The target is a MIP18 family-like domain-containing protein from Chloroflexota: MKTQLKERKMDEQKVIQALSQVEHPEIGSTLVDLGMVKDIQVEGDHVSLKLVLPMLGIPPAIRDYMINSLQQAVADQGVKVQVALAEMTPQERQRFFMMEQQNWKG

The starting binder is a nanobody, numbered sequentially along its chain: QVKLEESGGGLVQAGGSLRLSCAASGRTFSIFSMGWFRQTPGKERELVAAIRLFTGSAHYADSVKGRFTISRDNAKSTVYLQMNSLKPEDTAVYYCAARELRSPYRYWGPGTQVTVSS

Modelled complex:
Amino acid sequence: MKTQLKERKMDEQKVIQALSQVEHPEIGSTLVDLGMVKDIQVEGDHVSLKLVLPMLGIPPAIRDYMINSLQQAVADQGVKVQVALAEMTPQERQRFFMMEQQNWKG
Amino acid sequence: QVKLEESGGGLVQAGGSLRLSCAASGRTFSIFSMGWFRQTPGKERELVAAIRLFTGSAHYADSVKGRFTISRDNAKSTVYLQMNSLKPEDTAVYYCAARELRSPYRYWGPGTQVTVSS
């Protein structure tokens, strides 16, 4: 029983680490560092998180790409990713655009 | 699938201004970014400015930063390059280009000549 609890906490950290390494498709930075992934909560065989966007009406192609990247990052751990969308605050957006300029990829 | 057409090039004196336009037609809903490149004879095309169509985020070559401004009008599927404080070294053929997400620039206009005389 206590060994199962310890293994679940180590699995949770593996999931969080994997999600924290996912890079933006067009910016040379991770989604976490850009402020685009927040509130990662691992519960059983799923993980919930917020995908925080500079604007809510982004094209489905880039949104879906980022969601798929997050799911692929943890696919070998048997965990399903559930994503809630949110919009950046003005301060978050300002920092996001500053980081985008510093890490522009195309 | 996507056709690009530049306009607004021409001859201008050093210190002057020009505004280039690039109209996109066809399947423009798939285009993630557009940009302006320029080329002088014997050299490779170089990026001048790029804009992400959805966010309006723009990036500039160091040589034009502070002098050129890229903008877009998504309703008209058009991007613009406002070129101020022009120098003879800005003389080139300017090309509009477009790309899809995670793709190289695949769509190119025929180019428009900009000539800056001293």

The site on the target includes the Glu23–Ile27 loop, Met36, a loop from Pro54 to Pro59, helical stretches at Ile62–Ser69 and Phe96–Asn103, and the tail around Trp104. All structures and binding outcomes here are computed, not measured. Each design is compared with the parent sequence, the best one so far, and every substitution is in the binder.

What p.Leu101Gly does to predicted binding is weaken it. In CDR3, the leucine rests against target Pro25, Glu26 and Ile62, whereas glycine only grazes Pro25. The binder shifts, and its Arg52 loses a hydrogen bond to the target's Glu26 backbone. The leucine's bulk probably helps seat the loop, and it stays.

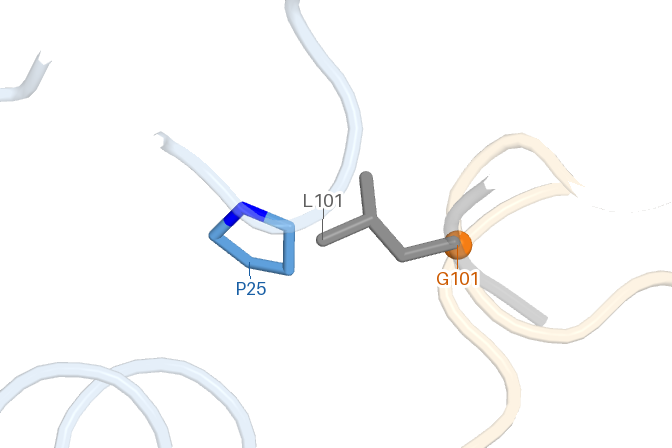
p.Leu101Gly near target Pro25, with the old binder laid onto the new pose; the old side chain is gray, the new residue orange and the target blue. Dashes in these pictures mark polar contacts in a single prediction; the text goes by what most predictions agree on, which may be fewer bonds.

The way I see it, p.Arg52Tyr/p.Arg102Tyr/p.Tyr105Trp is a predicted gain for binding. In CDR2, Arg52 had a salt bridge to target Glu100 and a hydrogen bond to the Glu26 backbone. Tyrosine instead lies against Glu26, Ile27, Glu100 and Trp104 and bonds to the Glu100 backbone. In CDR3, Tyr102 keeps the arginine's contact with target Pro25 and Tyr65 but not its hydrogen bonds, while Trp105 retains a bond to the target's Gly106 backbone and adds contact with Trp104.

The pose shifts, letting binder Ser33 and the Leu53 backbone hydrogen-bond to target Glu26. Broad aromatic surfaces may fit here better than flexible charges, though no single substitution can take the credit. This becomes the parent sequence.

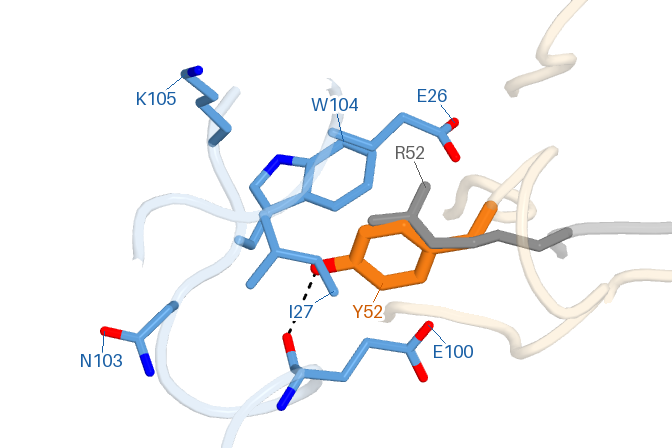
p.Arg52Tyr among target Glu26, Ile27, Glu100 and Trp104.

Taken on its own, p.Phe54Arg appears to disfavor binding strongly in the model. The parent's CDR2 phenylalanine sits among target His24, Met36, Pro54, Ile58, Ile62, Met66 and Phe96, and with arginine no reliable complex emerges. Burying a charge in this largely hydrophobic pocket is probably too costly.

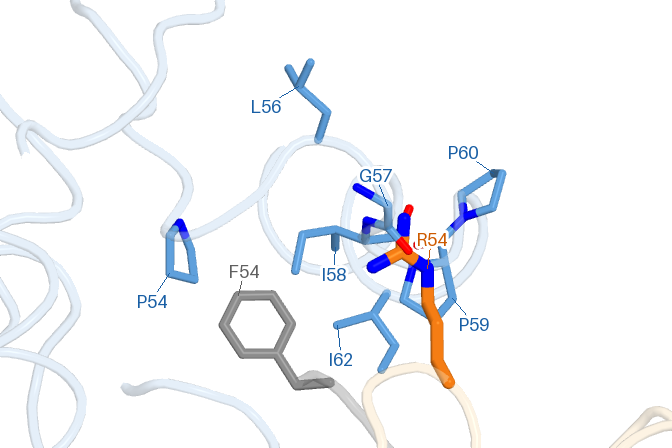
p.Phe54Arg laid onto the parent's pose, near target Pro54, Ile58, Pro59 and Ile62.

Predicted binding to the target under p.Ser57Gln is severely impaired. This CDR2 serine hydrogen-bonds to target Glu100, and the glutamine variant cannot be placed with confidence. Glutamine can also donate a hydrogen bond, so its extra length may be the difficulty.

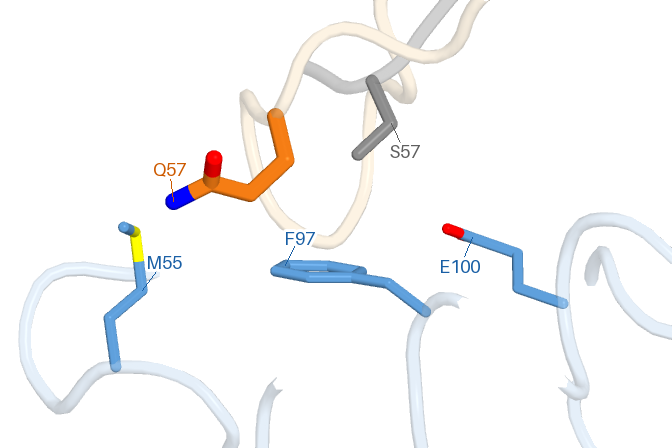
p.Ser57Gln with target Met55, Phe97 and Glu100.

In silico, the p.Thr55Gln/p.Tyr102Phe/p.Trp105Phe variant's affinity falls far below that of the parent sequence. In CDR2, Thr55 both touches target Met55, Phe96 and Phe97 and hydrogen-bonds to Glu100, a double role suited to its methyl and hydroxyl groups. The other substitutions remove the hydroxyl from the ring facing target Pro25 and Tyr65 and shrink the ring beside Trp104. The resulting pose is uncertain, and the causes cannot be separated.

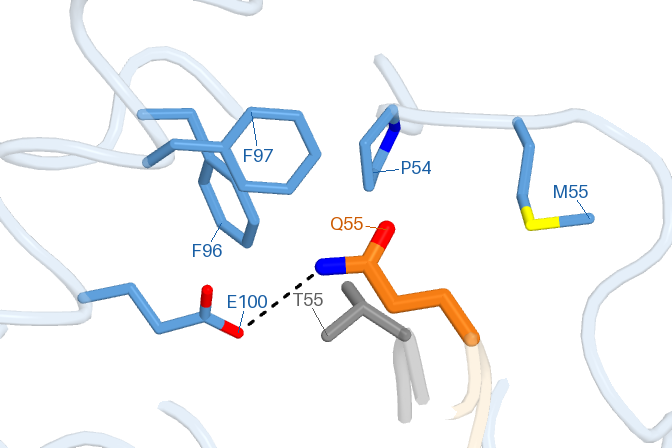
p.Thr55Gln with target Met55, Phe96, Phe97 and Glu100.

Note on p.His59Leu: predicted binding goes down sharply. The CDR2 histidine lies against target Trp104, and leucine yields no dependable pose. That contact alone hardly explains the drop, although a side chain unable to hydrogen-bond may be ill suited to a spot near target Gln101.

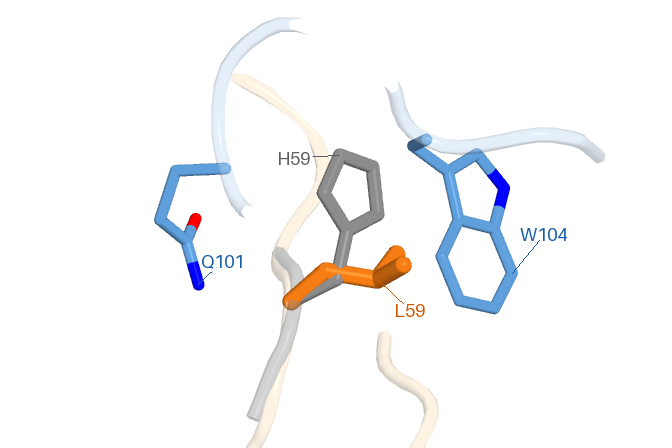
p.His59Leu laid onto the parent's pose, beside target Gln101 and Trp104.

What p.Arg99Val does to modelled binding is weaken it greatly. This CDR3 arginine only brushes target Trp104 and Gly106 in the parent, yet the valine variant has no trustworthy placement. The contacts do not explain this; perhaps arginine supports the loop's shape.

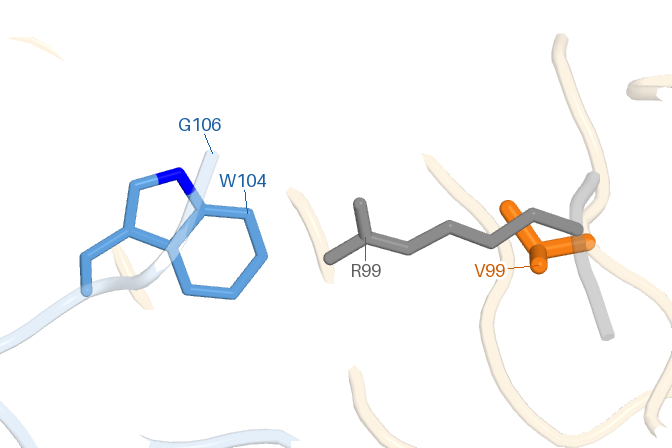
p.Arg99Val laid onto the parent's pose, near target Trp104 and Gly106.

The way I see it, p.Ala50Arg is a gain for computed binding. The CDR2 alanine simply touches target Trp104, while arginine keeps that contact and reaches its backbone with a hydrogen bond. Binder His59 also gains a bond to target Glu100, and framework Leu47 meets target Lys105, although binder Tyr52 and Ala58 lose their hydrogen bonds. A long donor side chain plausibly secures the target's tail. This is the new parent sequence.

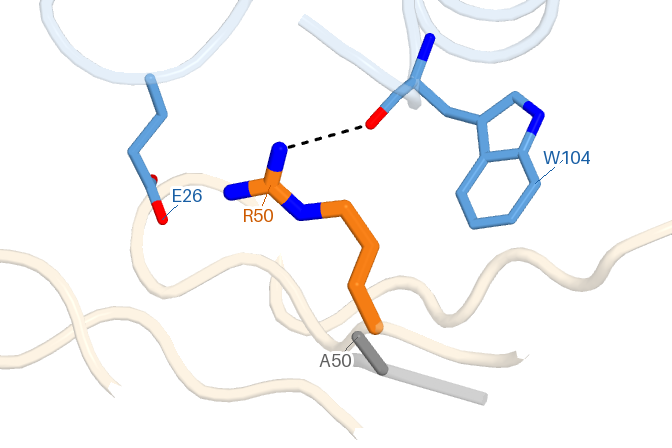
p.Ala50Arg with target Glu26 and Trp104.

Taken on its own, p.Ser33Asn appears to disfavor predicted binding. The CDR1 serine both touches and hydrogen-bonds to target Glu26. Asparagine keeps the contact but loses the bond, suggesting that the short hydroxyl is better positioned than an amide. Serine stays.

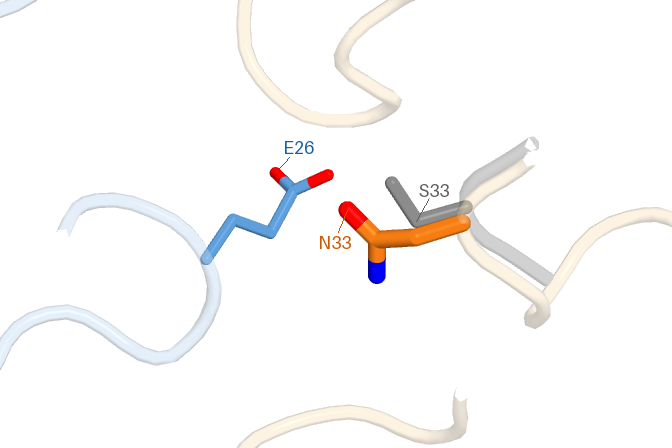
p.Ser33Asn beside target Glu26.

Modelled binding under p.Tyr52His/p.Phe54Met/p.His59Arg is badly impaired. These CDR2 substitutions shrink the ring against target Glu26, Ile27 and Glu100, put a flexible chain in the hydrophobic pocket, and replace a histidine now bonded to target Glu100 and Gln101. No credible pose results, and this design alone cannot say which change matters.

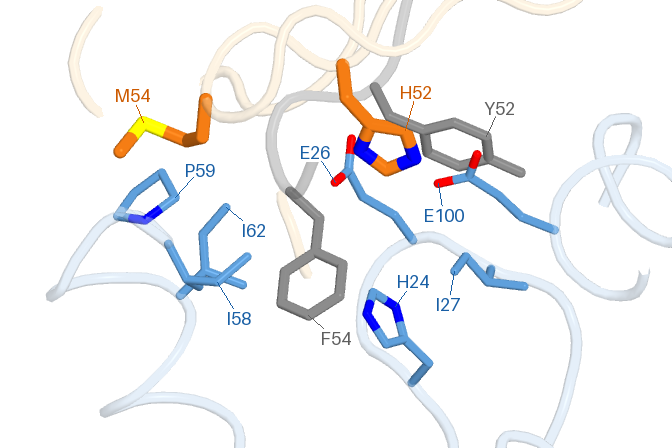
p.Tyr52His and p.Phe54Met laid onto the parent's pose, near target His24, Glu26, Ile27, Ile58, Ile62 and Glu100.

In silico, the p.Leu53Lys variant's affinity declines steeply relative to the parent sequence. The CDR2 leucine leans on target Ile62 while its backbone bonds to Glu26, and the lysine variant finds no convincing position. Despite the nearby glutamate, this side chain probably needs to be nonpolar to suit Ile62.

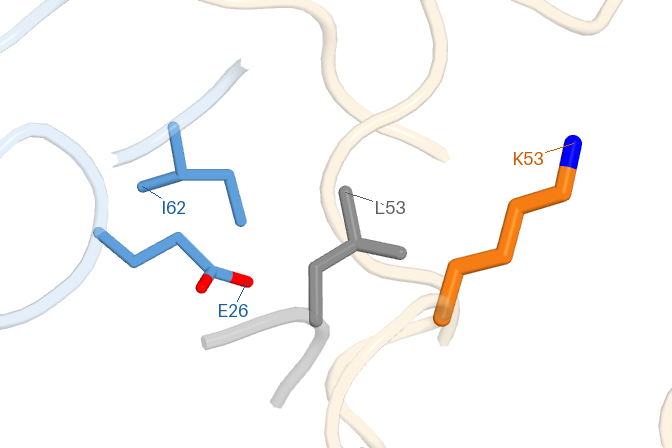
p.Leu53Lys laid onto the parent's pose, near target Glu26 and Ile62.

Note on p.Arg50Tyr: expected binding goes down a long way. Arginine's contact and backbone bond with target Trp104 give way to an unreliable pose. Since alanine is accommodated here in earlier designs, the lost bond is unlikely to be the whole story, and a rigid ring may simply not fit.

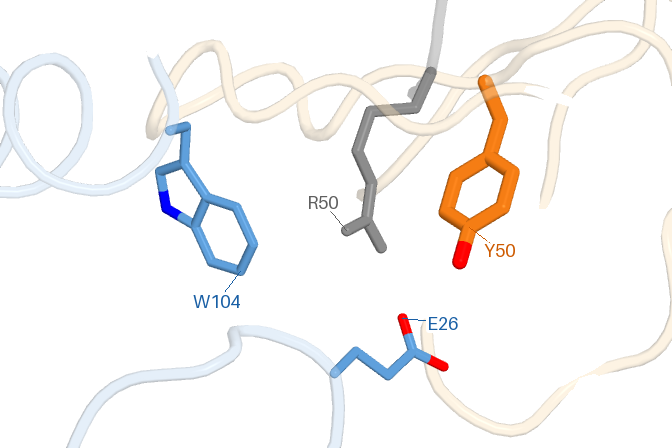
p.Arg50Tyr with target Glu26 and Trp104.

What p.Leu101Asp does to predicted binding is weaken it drastically. The leucine now contacts target Pro25, Glu26 and Tyr65, and aspartate leaves the complex poorly defined. Like glycine, it removes hydrophobic surface, and it may also repel Glu26.

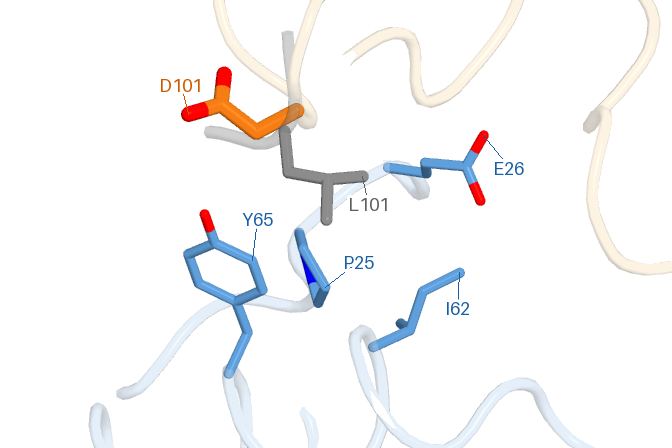
p.Leu101Asp laid onto the parent's pose, among target Pro25, Glu26, Ile62 and Tyr65.

The way I see it, p.Arg50Ala/p.Tyr52Arg/p.Tyr102Ser is a large predicted loss for binding. Alanine gives up the bond to target Trp104 and scarcely reaches it, while Arg52 forms salt bridges to target Glu26 and Glu100. In the parent, Tyr102 covers target His24, Pro25 and Tyr65 and hydrogen-bonds to Ser69 and the backbones of Glu23 and Pro25. Serine bonds to Pro25 and Glu26 but provides none of that cover.

The pose shifts, separating binder Ser33 from target Glu26 and binder Leu47 from target Trp104. The blame cannot be divided, but the salt bridges seem not to make up for the lost fit.

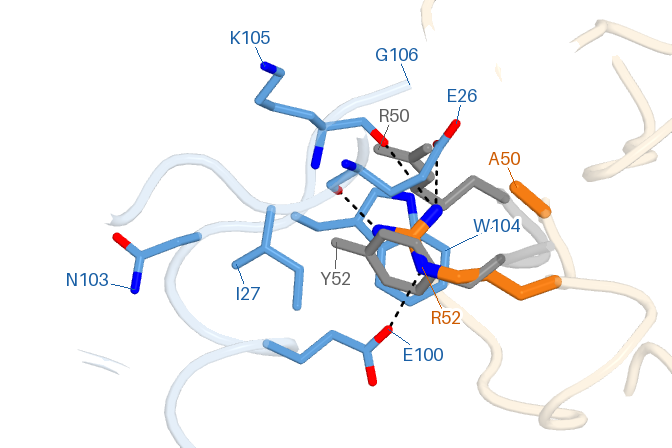
p.Arg50Ala and p.Tyr52Arg near target Glu26, Ile27, Glu100 and Trp104.

Taken on its own, p.His59Arg appears to be binding-neutral in the prediction. Histidine's hydrogen bonds to target Glu100 and Gln101 are exchanged for a salt bridge to Glu100 and a bond to the Phe97 backbone, and contact with Gln101 and Trp104 persists. Either polar side chain seems to serve, so the earlier loss with p.Tyr52His/p.Phe54Met/p.His59Arg probably involves position 52, position 54 or both. The parent keeps histidine.

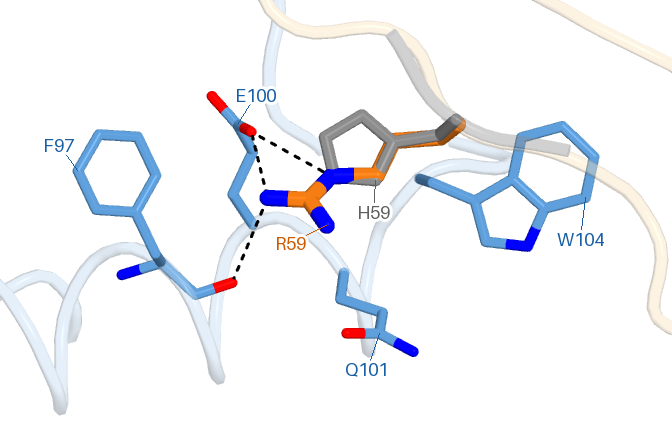
p.His59Arg with target Phe97, Glu100, Gln101 and Trp104.

Computed binding under p.Phe54Arg/p.Thr55Val/p.Tyr102His is heavily impaired. Arginine again replaces the pocket-filling ring, valine lacks the hydroxyl that bonds to target Glu100, and histidine is shorter than the tyrosine that reaches target Ser69. The binder cannot be reliably positioned. Because p.Phe54Arg alone is so damaging in an earlier parent, this says little about the other substitutions.

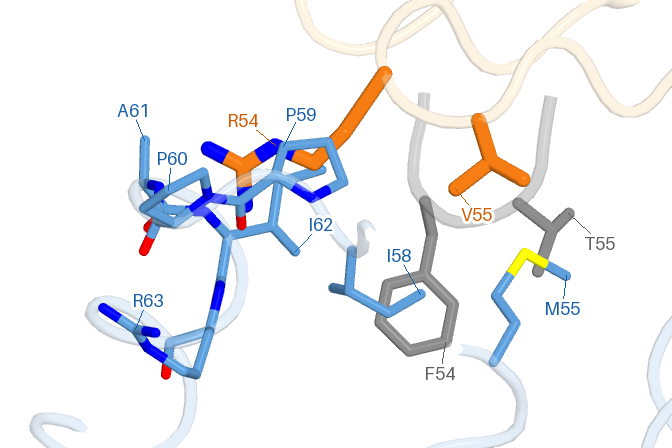
p.Phe54Arg and p.Thr55Val laid onto the parent's pose, near target Met55, Ile58, Pro59 and Ile62.

The best design overall carries p.Ala50Arg/p.Arg52Tyr/p.Arg102Tyr/p.Tyr105Trp. It is predicted to bind far better than the starting nanobody, with a confidently modelled interface: QVKLEESGGGLVQAGGSLRLSCAASGRTFSIFSMGWFRQTPGKERELVARIYLFTGSAHYADSVKGRFTISRDNAKSTVYLQMNSLKPEDTAVYYCAARELYSPWRYWGPGTQVTVSS

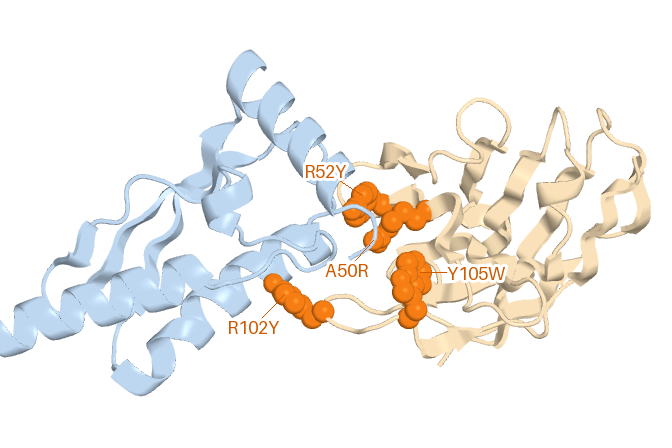
The final complex, with the target pale blue, the binder pale orange and the side chains that differ from the start as orange spheres.

Against this target, the predictions favor a binder that fills the hydrophobic pocket around Met36, Ile58, Ile62, Met66 and Phe96 with phenylalanine at position 54. They favor leucines at 53 and 101, facing target Ile62 and the Pro25–Tyr65 surface respectively. Tyrosines at 52 and 102 cover the target's Glu23–Ile27 loop, though their support comes only from combined substitutions.

The preferred polar contacts are short hydroxyls, with binder Ser33 bonding to target Glu26 and binder Thr55 and Ser57 to target Glu100. Arginine at 50 holds the backbone of target Trp104, and histidine or arginine at 59 serves Glu100 and Gln101. Arg99 is worth keeping despite its minimal contact. The predictions argue against charge at 53, 54 or 101, glycine at 101, longer amides at 33 or 57, tyrosine at 50 and leucine at 59, and against assuming that an extra salt bridge makes a better design.